# Fitting a minibinder to a NUDIX domain

The surface this binder covers has a histidine- and proline-rich loop, a cluster of glutamates on and around a nearby helix, and an edge where strand arginines lie near another acidic loop. It belongs to a NUDIX domain-containing protein from Bacillales.

Target sequence: MSHVRIRCTALIIDNDSILLVEYDERGVHYNLPGGGLEPGETVVEGVKREVLEETGAEIEVGPLALVYEMAPHKQSGDYNDNPEHGLHLIFECKLTSSSLPQLPPHPDPHQTTIKWIPINELDRVILIPNINEQIIDYVQNRRNIEVIEDHQLERLKLS

The starting design is a helical minibinder of 85 residues that meets the target with its first and third helices.

Starting sequence: SREEADAAARRLMTDLWDYMKDGDIAGQKEALRTLRRFAATAHRDNLNYYRRILRKVKPYVTDPEVARLWDEAEDAVERQLRRLQ

Computed backbone of the complex, before any changes:
């Protein structure tokens, strides 16, 4: 049975643009910064770590904007014996540093650059996952979900 | 040179990444054996790079021997990082 991976993903918004990572792997496409949650960290810590690793940027993590699922059992073919079942938690984020985001000295394979893409031009790039419509709707409506962390809650006195 | 070592490290990690996506088991094994050799003399930045890519790509491992070689490569990287402390 495939393991479900939690992926911590950032929707970093500034001046009606979002920060994307460019890849050239059999064609140019873009991803939101992010990656898999690791043992010993919260999802908020994971998104901060991934953004720092991929862009050098420090961020303030805000509300949960979108949830995206990649369910391999819904995919056809024999492309990969054990493709990752992923659940992406996509947080709205803001930069907290005056440093400009930039590609790190050791980027992930096939990463070529990072770019600010105007939200109204998202339909002109290949975004993976193809959630440009959901991002546009989110920005227009801001129907976000509060992130609740157990360690910030008042402890109940039950014992 | 430092630049040559960094270029070789990037090439190796790109090869491993591509072998994983292509399901090329023989390539995966060869890349992991090469990584163990590179790790023995790698500087800290390349070791951290190897660790990061190995961690990120590990969920895609399907072959039992690749899994064993993966663990061995991770151990070699960690041992060298400890030596450089």
């Amino acid at each position: 049975m495939s393991h479900v991976r939690i992926r911590c993903t950032a929707l970093i918004i500034d001046n009606d643009s979002i920060l994307l990572v460019e890849y050239d792997e059999r064609g140019v496409h873009y991803n939101l910064p992010g990656g898999g949650l690791e043992p010993g960290e919260t999802v908020v810590e994971g998104v901060k770590r991934e953004v720092l690793e991929e862009t050098g940027a420090e961020i303030e993590v805000g509300p949960l904007a979108l949830v995206y699922e990649m369910a391999p059992h819904k995919q056809s073919g024999d492309y990969n014996d054990n493709p990752e079942h992923g659940l992406h938690l996509i947080f709205e984020c803001k930069l907290t540093s005056s440093s400009l985001p930039q590609l790190p000295p050791h980027p992930d394979p096939h990463q070529t650059t990072i770019k600010w893409i105007p939200i109204n031009e998202l339909d002109r790039v290949i975004l993976i996952p193809n959630i440009n419509e959901q991002i546009i709707d989110y920005v227009q409506n801001r129907r976000n979900i509060e992130v609740i962390e157990d360690h910030q809650l008042e402890r109940l006195k039950l014992s | 040179s430092r630049e040559e070592a960094d270029a070789a490290a990037r090439r190796l990690m790109t090869d491993l990444w591509d072998y994983m996506k292509d399901g090329d088991i023989a390539g995966q094994k060869e890349a992991l054996r090469t990584l163990r050799r590179f790790a023995a003399t790698a500087h800290r930045d390349n070791l951290n790079y190897y660790r990061r890519i190995l961690r990120k790509v590990k969920p895609y491992v399907t072959d039992p021997e690749v899994a064993r070689l993966w663990d061995e490569a991770e151990d070699a990287v960690e041992r060298q990082l400890r030596r450089l402390q």

Every structure and binding change here is a computational prediction, not an observation. Each candidate makes one or two swaps in the best design so far and is compared with it.

## The histidine loop and the strand edge

What does A5S + N46D do to the starting design? The pair is predicted to be tolerated, with no real change in binding, so the starting design stays. Binder position 5, in helix 1, has no lasting target contact as alanine or serine. In helix 3, Asp46 hydrogen-bonds to the target's His106 just as Asn46 does. The side chains are similar in shape and both can accept a hydrogen bond, which may explain the even result.

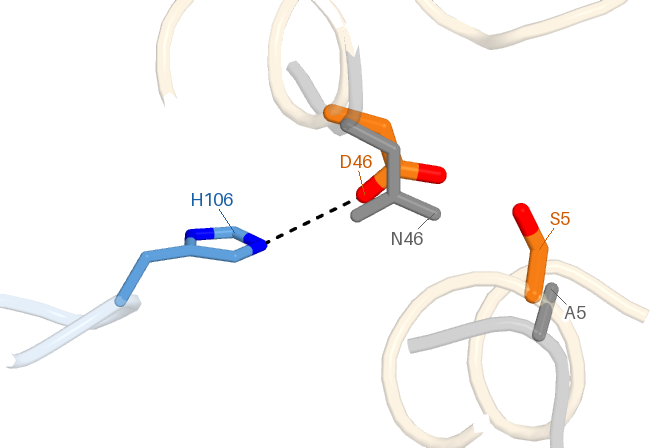
A5S + N46D near the target's His106, with old side chains in gray, new ones in orange and target residues in blue. Throughout, dashed lines are the polar contacts of just the one model drawn; the description keeps to bonds found in a majority of the models.

How does R10E + P59R fare? The modelled interaction gets stronger, and this becomes the best design so far. In binder helix 1, Arg10 only grazes the target's Pro105, whereas Glu10 lies against His106 and hydrogen-bonds to it. In helix 3, Pro59 rests on the target's Arg5, while Arg59 reaches Glu84, despite coming near the positive charges of Arg5 and Arg7. Both new side chains find plausible partners, and this candidate cannot divide the credit.

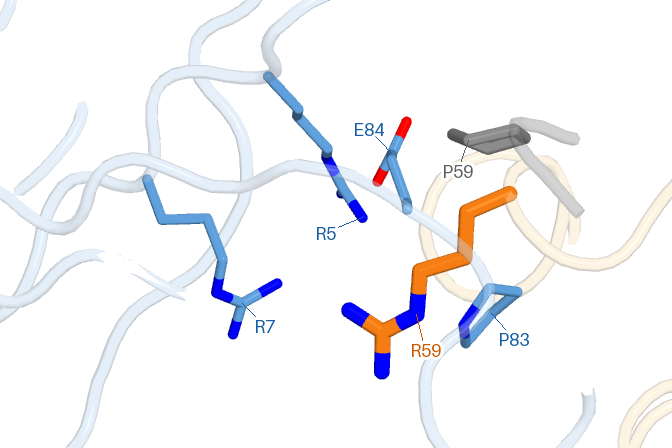
P59R with the target's Arg5, Arg7, Pro83 and Glu84.

What happens with T14I + R59P? This combination is predicted to impair binding and is dropped. The binder's Ile14, in helix 1, sits on the target's Pro109 much as threonine does. Restoring proline at 59 trades the arginine's contact with the target's Glu84 for one with Arg5, although the binder's Tyr60 now touches Glu84. Losing the arginine may be the cost, but either swap could contribute.

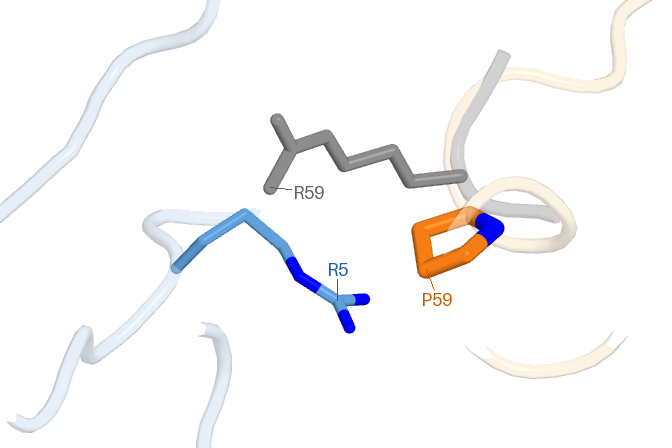
R59P beside the target's Arg5, with the old binder laid onto the new pose.

## The aromatic side chains and helix 4

Where does W17S + Y60I lead? It is predicted to be severely damaging and goes no further. The model cannot place this binder with confidence, so there are no new contacts to read. Before the swaps, Trp17 in helix 1 covers the target's Asp108 and Pro109 and hydrogen-bonds to Glu25, while Tyr60 in helix 3 has no consistent partner. That makes the loss of the large tryptophan ring the likelier cause, though it is not tested alone here.

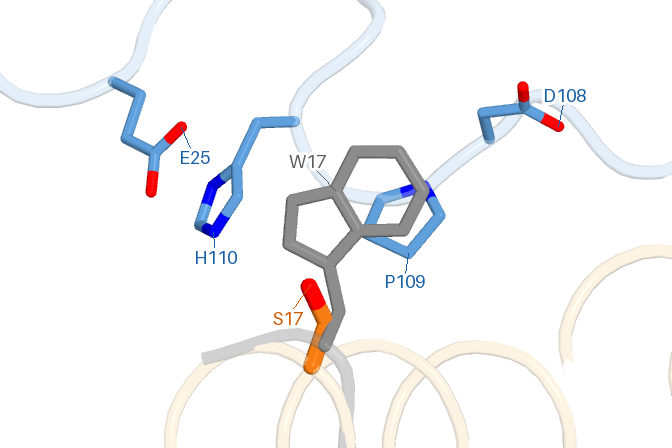
W17S with the target's Glu25, Asp108, Pro109 and His110.

What comes of E74R? Binding is predicted to improve, and the swap is carried forward. Binder position 74 lies in helix 4 and has no stable target contact with either side chain. Elsewhere, the binder's Arg55 gains a salt bridge to the target's Glu53, while its Glu10 loses hold of His106. A more positive binder may suit this acidic surface, but the contacts give no direct explanation.

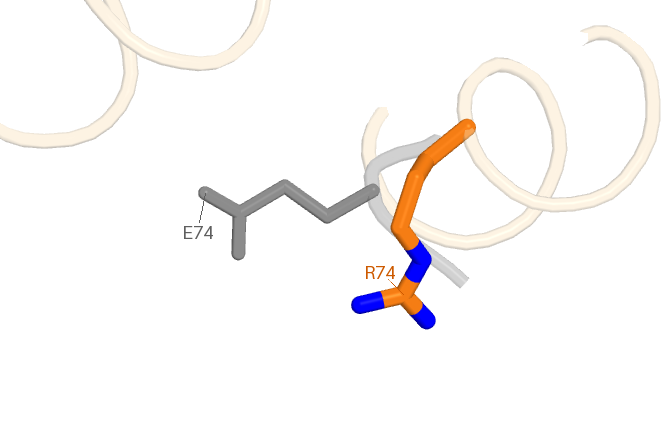
E74R, with no target residue close enough to be drawn.

How does the design respond to W17F? The modelled interaction gets weaker, so tryptophan stays. The binder's Trp17 rests on the target's Pro109, and Phe17 touches both Pro109 and His110. The binder's Glu10 also regains His106. The contacts alone therefore don't account for the decline, though tryptophan's broader ring may cover the proline better.

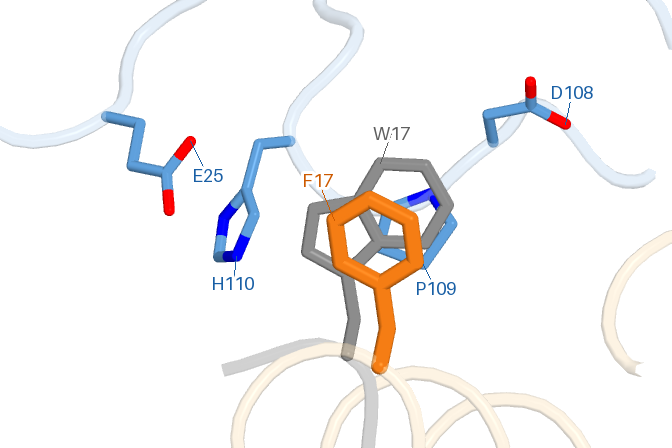
W17F with the target's Glu25, Asp108, Pro109 and His110.

## Around His106 and Glu84

What is the effect of N46L? The modelled interaction gets much stronger, giving a new best design so far. The binder's Asn46 hydrogen-bonds to the target's His106, whereas Leu46 packs against it. The binder's Glu10 recovers its hydrogen bond to that histidine, and its Lys56 gains a salt bridge to the target's Glu53. Histidine offers a flat ring as well as polar nitrogens, so a plausible reading is that leucine covers the ring and leaves the hydrogen bonding to another residue.

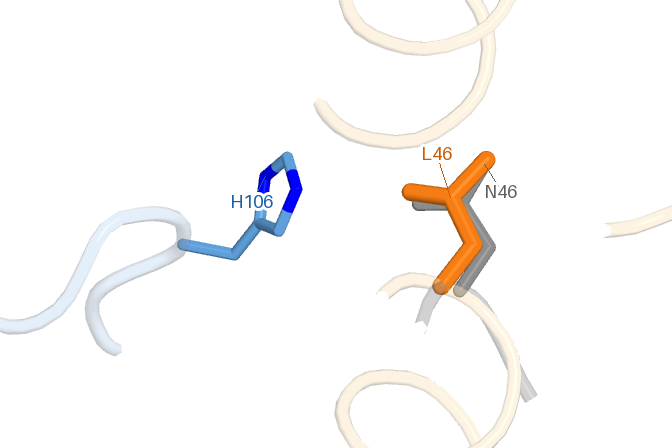
N46L beside the target's His106.

What does R59K change? It is predicted to impair binding, and arginine is retained. By now the binder's Arg59 both lies against the target's Arg5 and forms a salt bridge with Glu84. Lysine keeps the bridge but leaves Arg5, and the binder's Lys56 loses its bridge to the target's Glu53. Charge alone seems insufficient here: arginine's broad, flat tip may be better at engaging both neighbours.

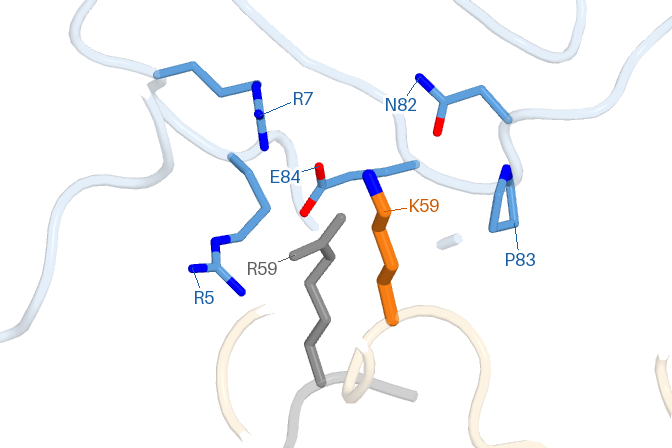
R59K with the target's Arg5, Arg7, Asn82, Pro83 and Glu84.

How about E10T? This swap is predicted to be tolerated without a clear gain, so Glu10 remains. The shorter threonine gives up the hydrogen bond to the target's His106 and finds no steady replacement. That bond apparently adds little, as is common for polar contacts that compete with water.

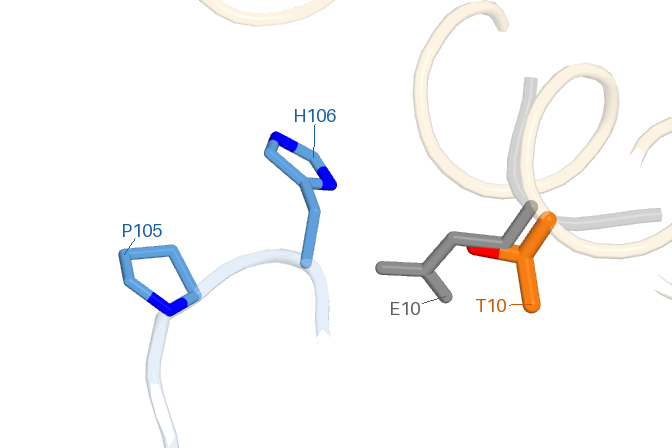
E10T near the target's Pro105 and His106.

What follows from Y49W? The modelled interaction gets weaker, and the candidate is set aside. Like Tyr49, the new tryptophan in binder helix 3 lies against the target's His106, and it adds a hydrogen bond to the backbone of Pro107. Helix 1 loses contacts, however: Asp6 and Glu10 come away from the target's His106, and Thr14 from Pro109. The bulkier ring may gain its own bond at the expense of the neighbouring helix's fit.

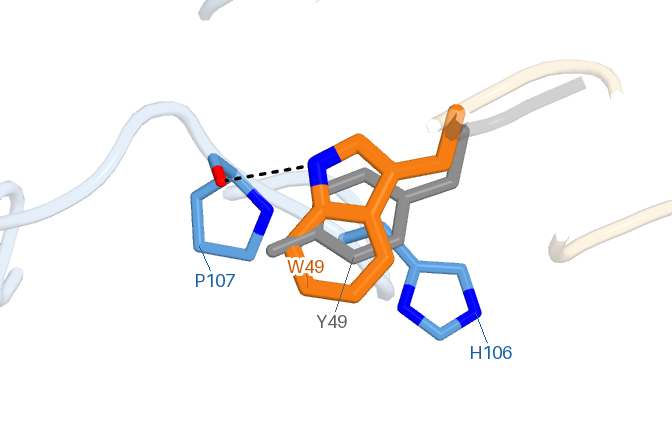
Y49W with the target's His106 and Pro107.

## Helix 3 along the target

How does I53T turn out? It is predicted to be very damaging and is not kept. The binder's Ile53 presses against the target's Asp108, while the smaller, more polar threonine makes no lasting contact. The binder's Thr14 also loses Pro109, and its Lys56 loses the bridge to the target's Glu53. Isoleucine's nonpolar bulk probably helps seat the loop, even though the residue it touches is charged.

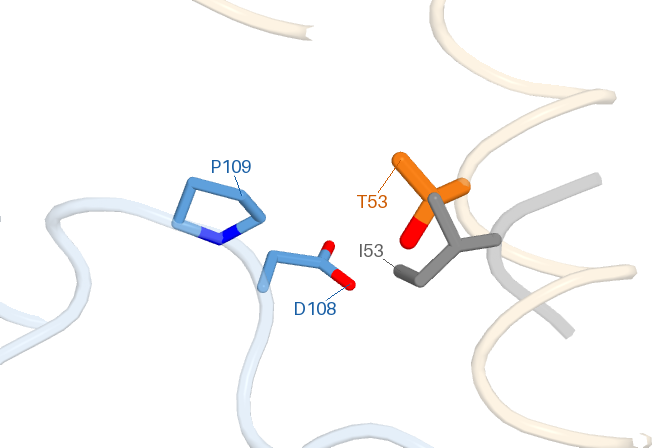
I53T with the target's Asp108 and Pro109.

What does R59P do on its own? Binding is predicted to weaken, so Arg59 stays. Proline still touches the target's Arg5 but cannot form a salt bridge with Glu84, and the binder's Lys56 again loses the target's Glu53. Taken with the lysine result, this suggests that position 59 benefits from having both the packing and the bridge, even with like charges nearby.

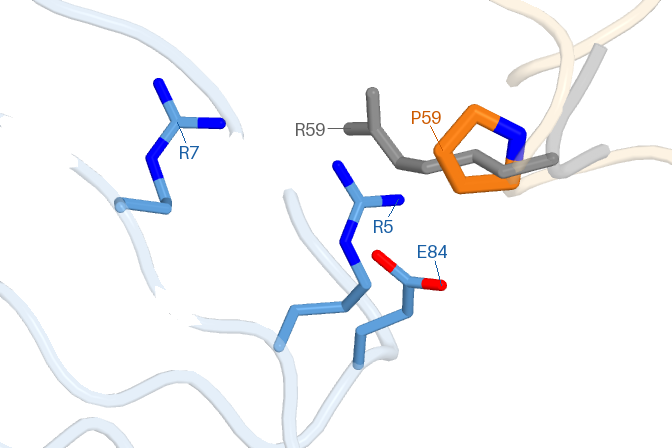
R59P with the target's Arg5, Arg7 and Glu84.

What about R52N? The swap is predicted to impair binding and is left behind. The binder's Arg52 lies along the target's Glu53, hydrogen-bonds to the backbone of His106 and forms a salt bridge with Asp108. Asparagine manages only a hydrogen bond to Asp108. It appears to lack the reach and charge to link the target's helix and loop.

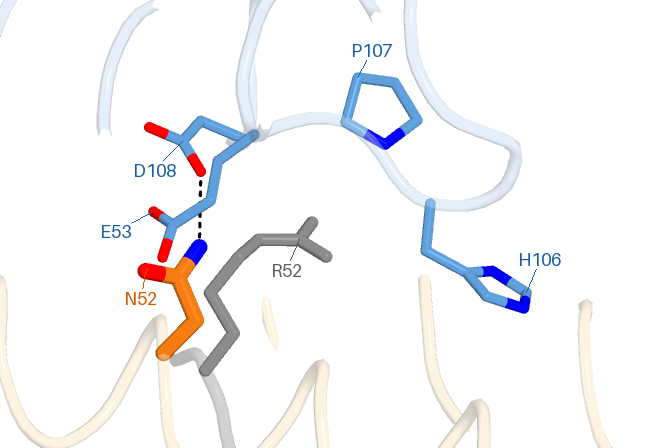
R52N with the target's Glu53, His106, Pro107 and Asp108.

And R52S? The modelled interaction gets weaker here too, and Arg52 is kept. Serine hardly reaches the target's Glu53 or Asp108. The binder's Tyr49 picks up a hydrogen bond to the Pro107 backbone, but its Lys56 loses bridges to the target's Glu50 and Glu53, and its Arg59 slips off Arg5. Both replacements at 52 point to the value of a long, positive side chain among these acids.

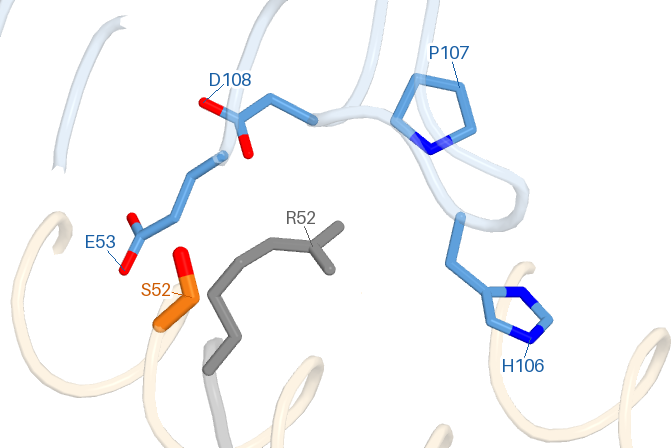
R52S with the target's Glu53, His106, Pro107 and Asp108.

What is the result of L46D? Predicted binding falls sharply, so leucine stays. The binder's Asp46 replaces packing on the target's His106 with a hydrogen bond, and its Glu10 now leans on that histidine as well. Aspartate and asparagine look about equal in the earlier paired swap, and each does far worse than leucine. The likely lesson is that this position rewards nonpolar cover more than a hydrogen bond.

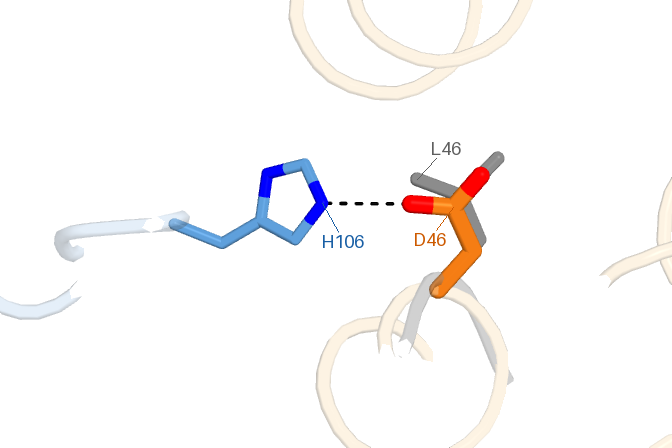
L46D beside the target's His106.

How does I53T + R59M compare? The pair is predicted to be strongly damaging and is discarded. The binder's Thr53 gives up Asp108 and only brushes Pro109. Its Met59 settles against the target's Asn82, Pro83 and Glu84, without the salt bridge or the Arg5 contact. The binder's Trp17 and Tyr60 gain contacts, but Thr14 and Lys56 suffer the same losses as with I53T alone. That swap already causes a large predicted drop, so methionine's own effect is unclear.

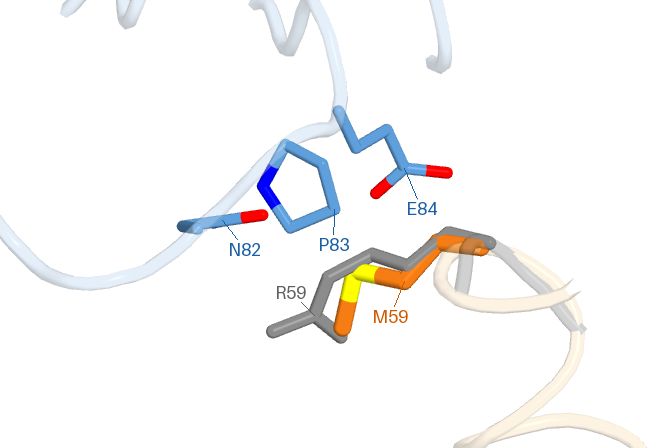
R59M with the target's Asn82, Pro83 and Glu84, the old binder laid onto the new pose.

## What this surface asks of a binder

The best design overall carries R10E + N46L + P59R + E74R. It is predicted to bind far better than the starting design, and its interface is modelled with confidence.

Final sequence: SREEADAAAERLMTDLWDYMKDGDIAGQKEALRTLRRFAATAHRDLLNYYRRILRKVKRYVTDPEVARLWDEARDAVERQLRRLQ

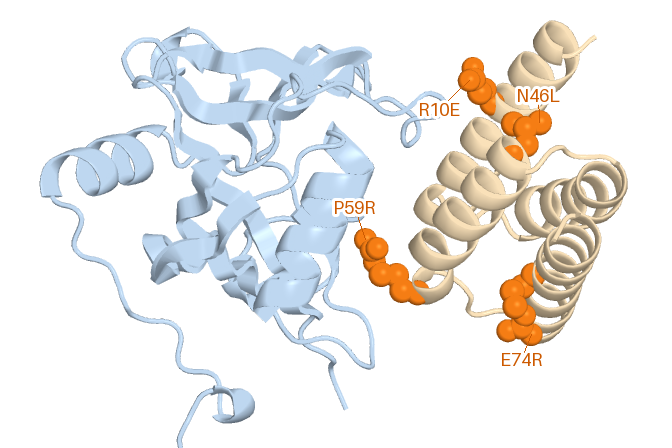
The whole final complex, with the target in pale blue, the binder in pale orange and side chains that differ from the start as orange spheres.

The predictions favor close, largely nonpolar packing on the target loop from His106 to Pro109. On the binder, that means leucine at 46 and tyrosine at 49 against His106, isoleucine at 53 against Asp108, and tryptophan at 17 over Pro109. Position 10 is more forgiving, accepting threonine as well as glutamate.

Around that packing, they favor long, positive side chains. The binder's Arg52 links the target's Glu53 to the loop, and its Arg59 spans Arg5 and Glu84. The binder's Arg55 and Lys56, though never varied, form salt bridges to the acidic cluster. Arginine at 74 is also predicted to help, without a direct contact.

The swaps to avoid, by these predictions, are small polar residues at binder positions 46, 52 and 53, phenylalanine at 17, tryptophan at 49, and lysine or proline at 59. On this surface, a new hydrogen bond is not expected to make up for lost packing.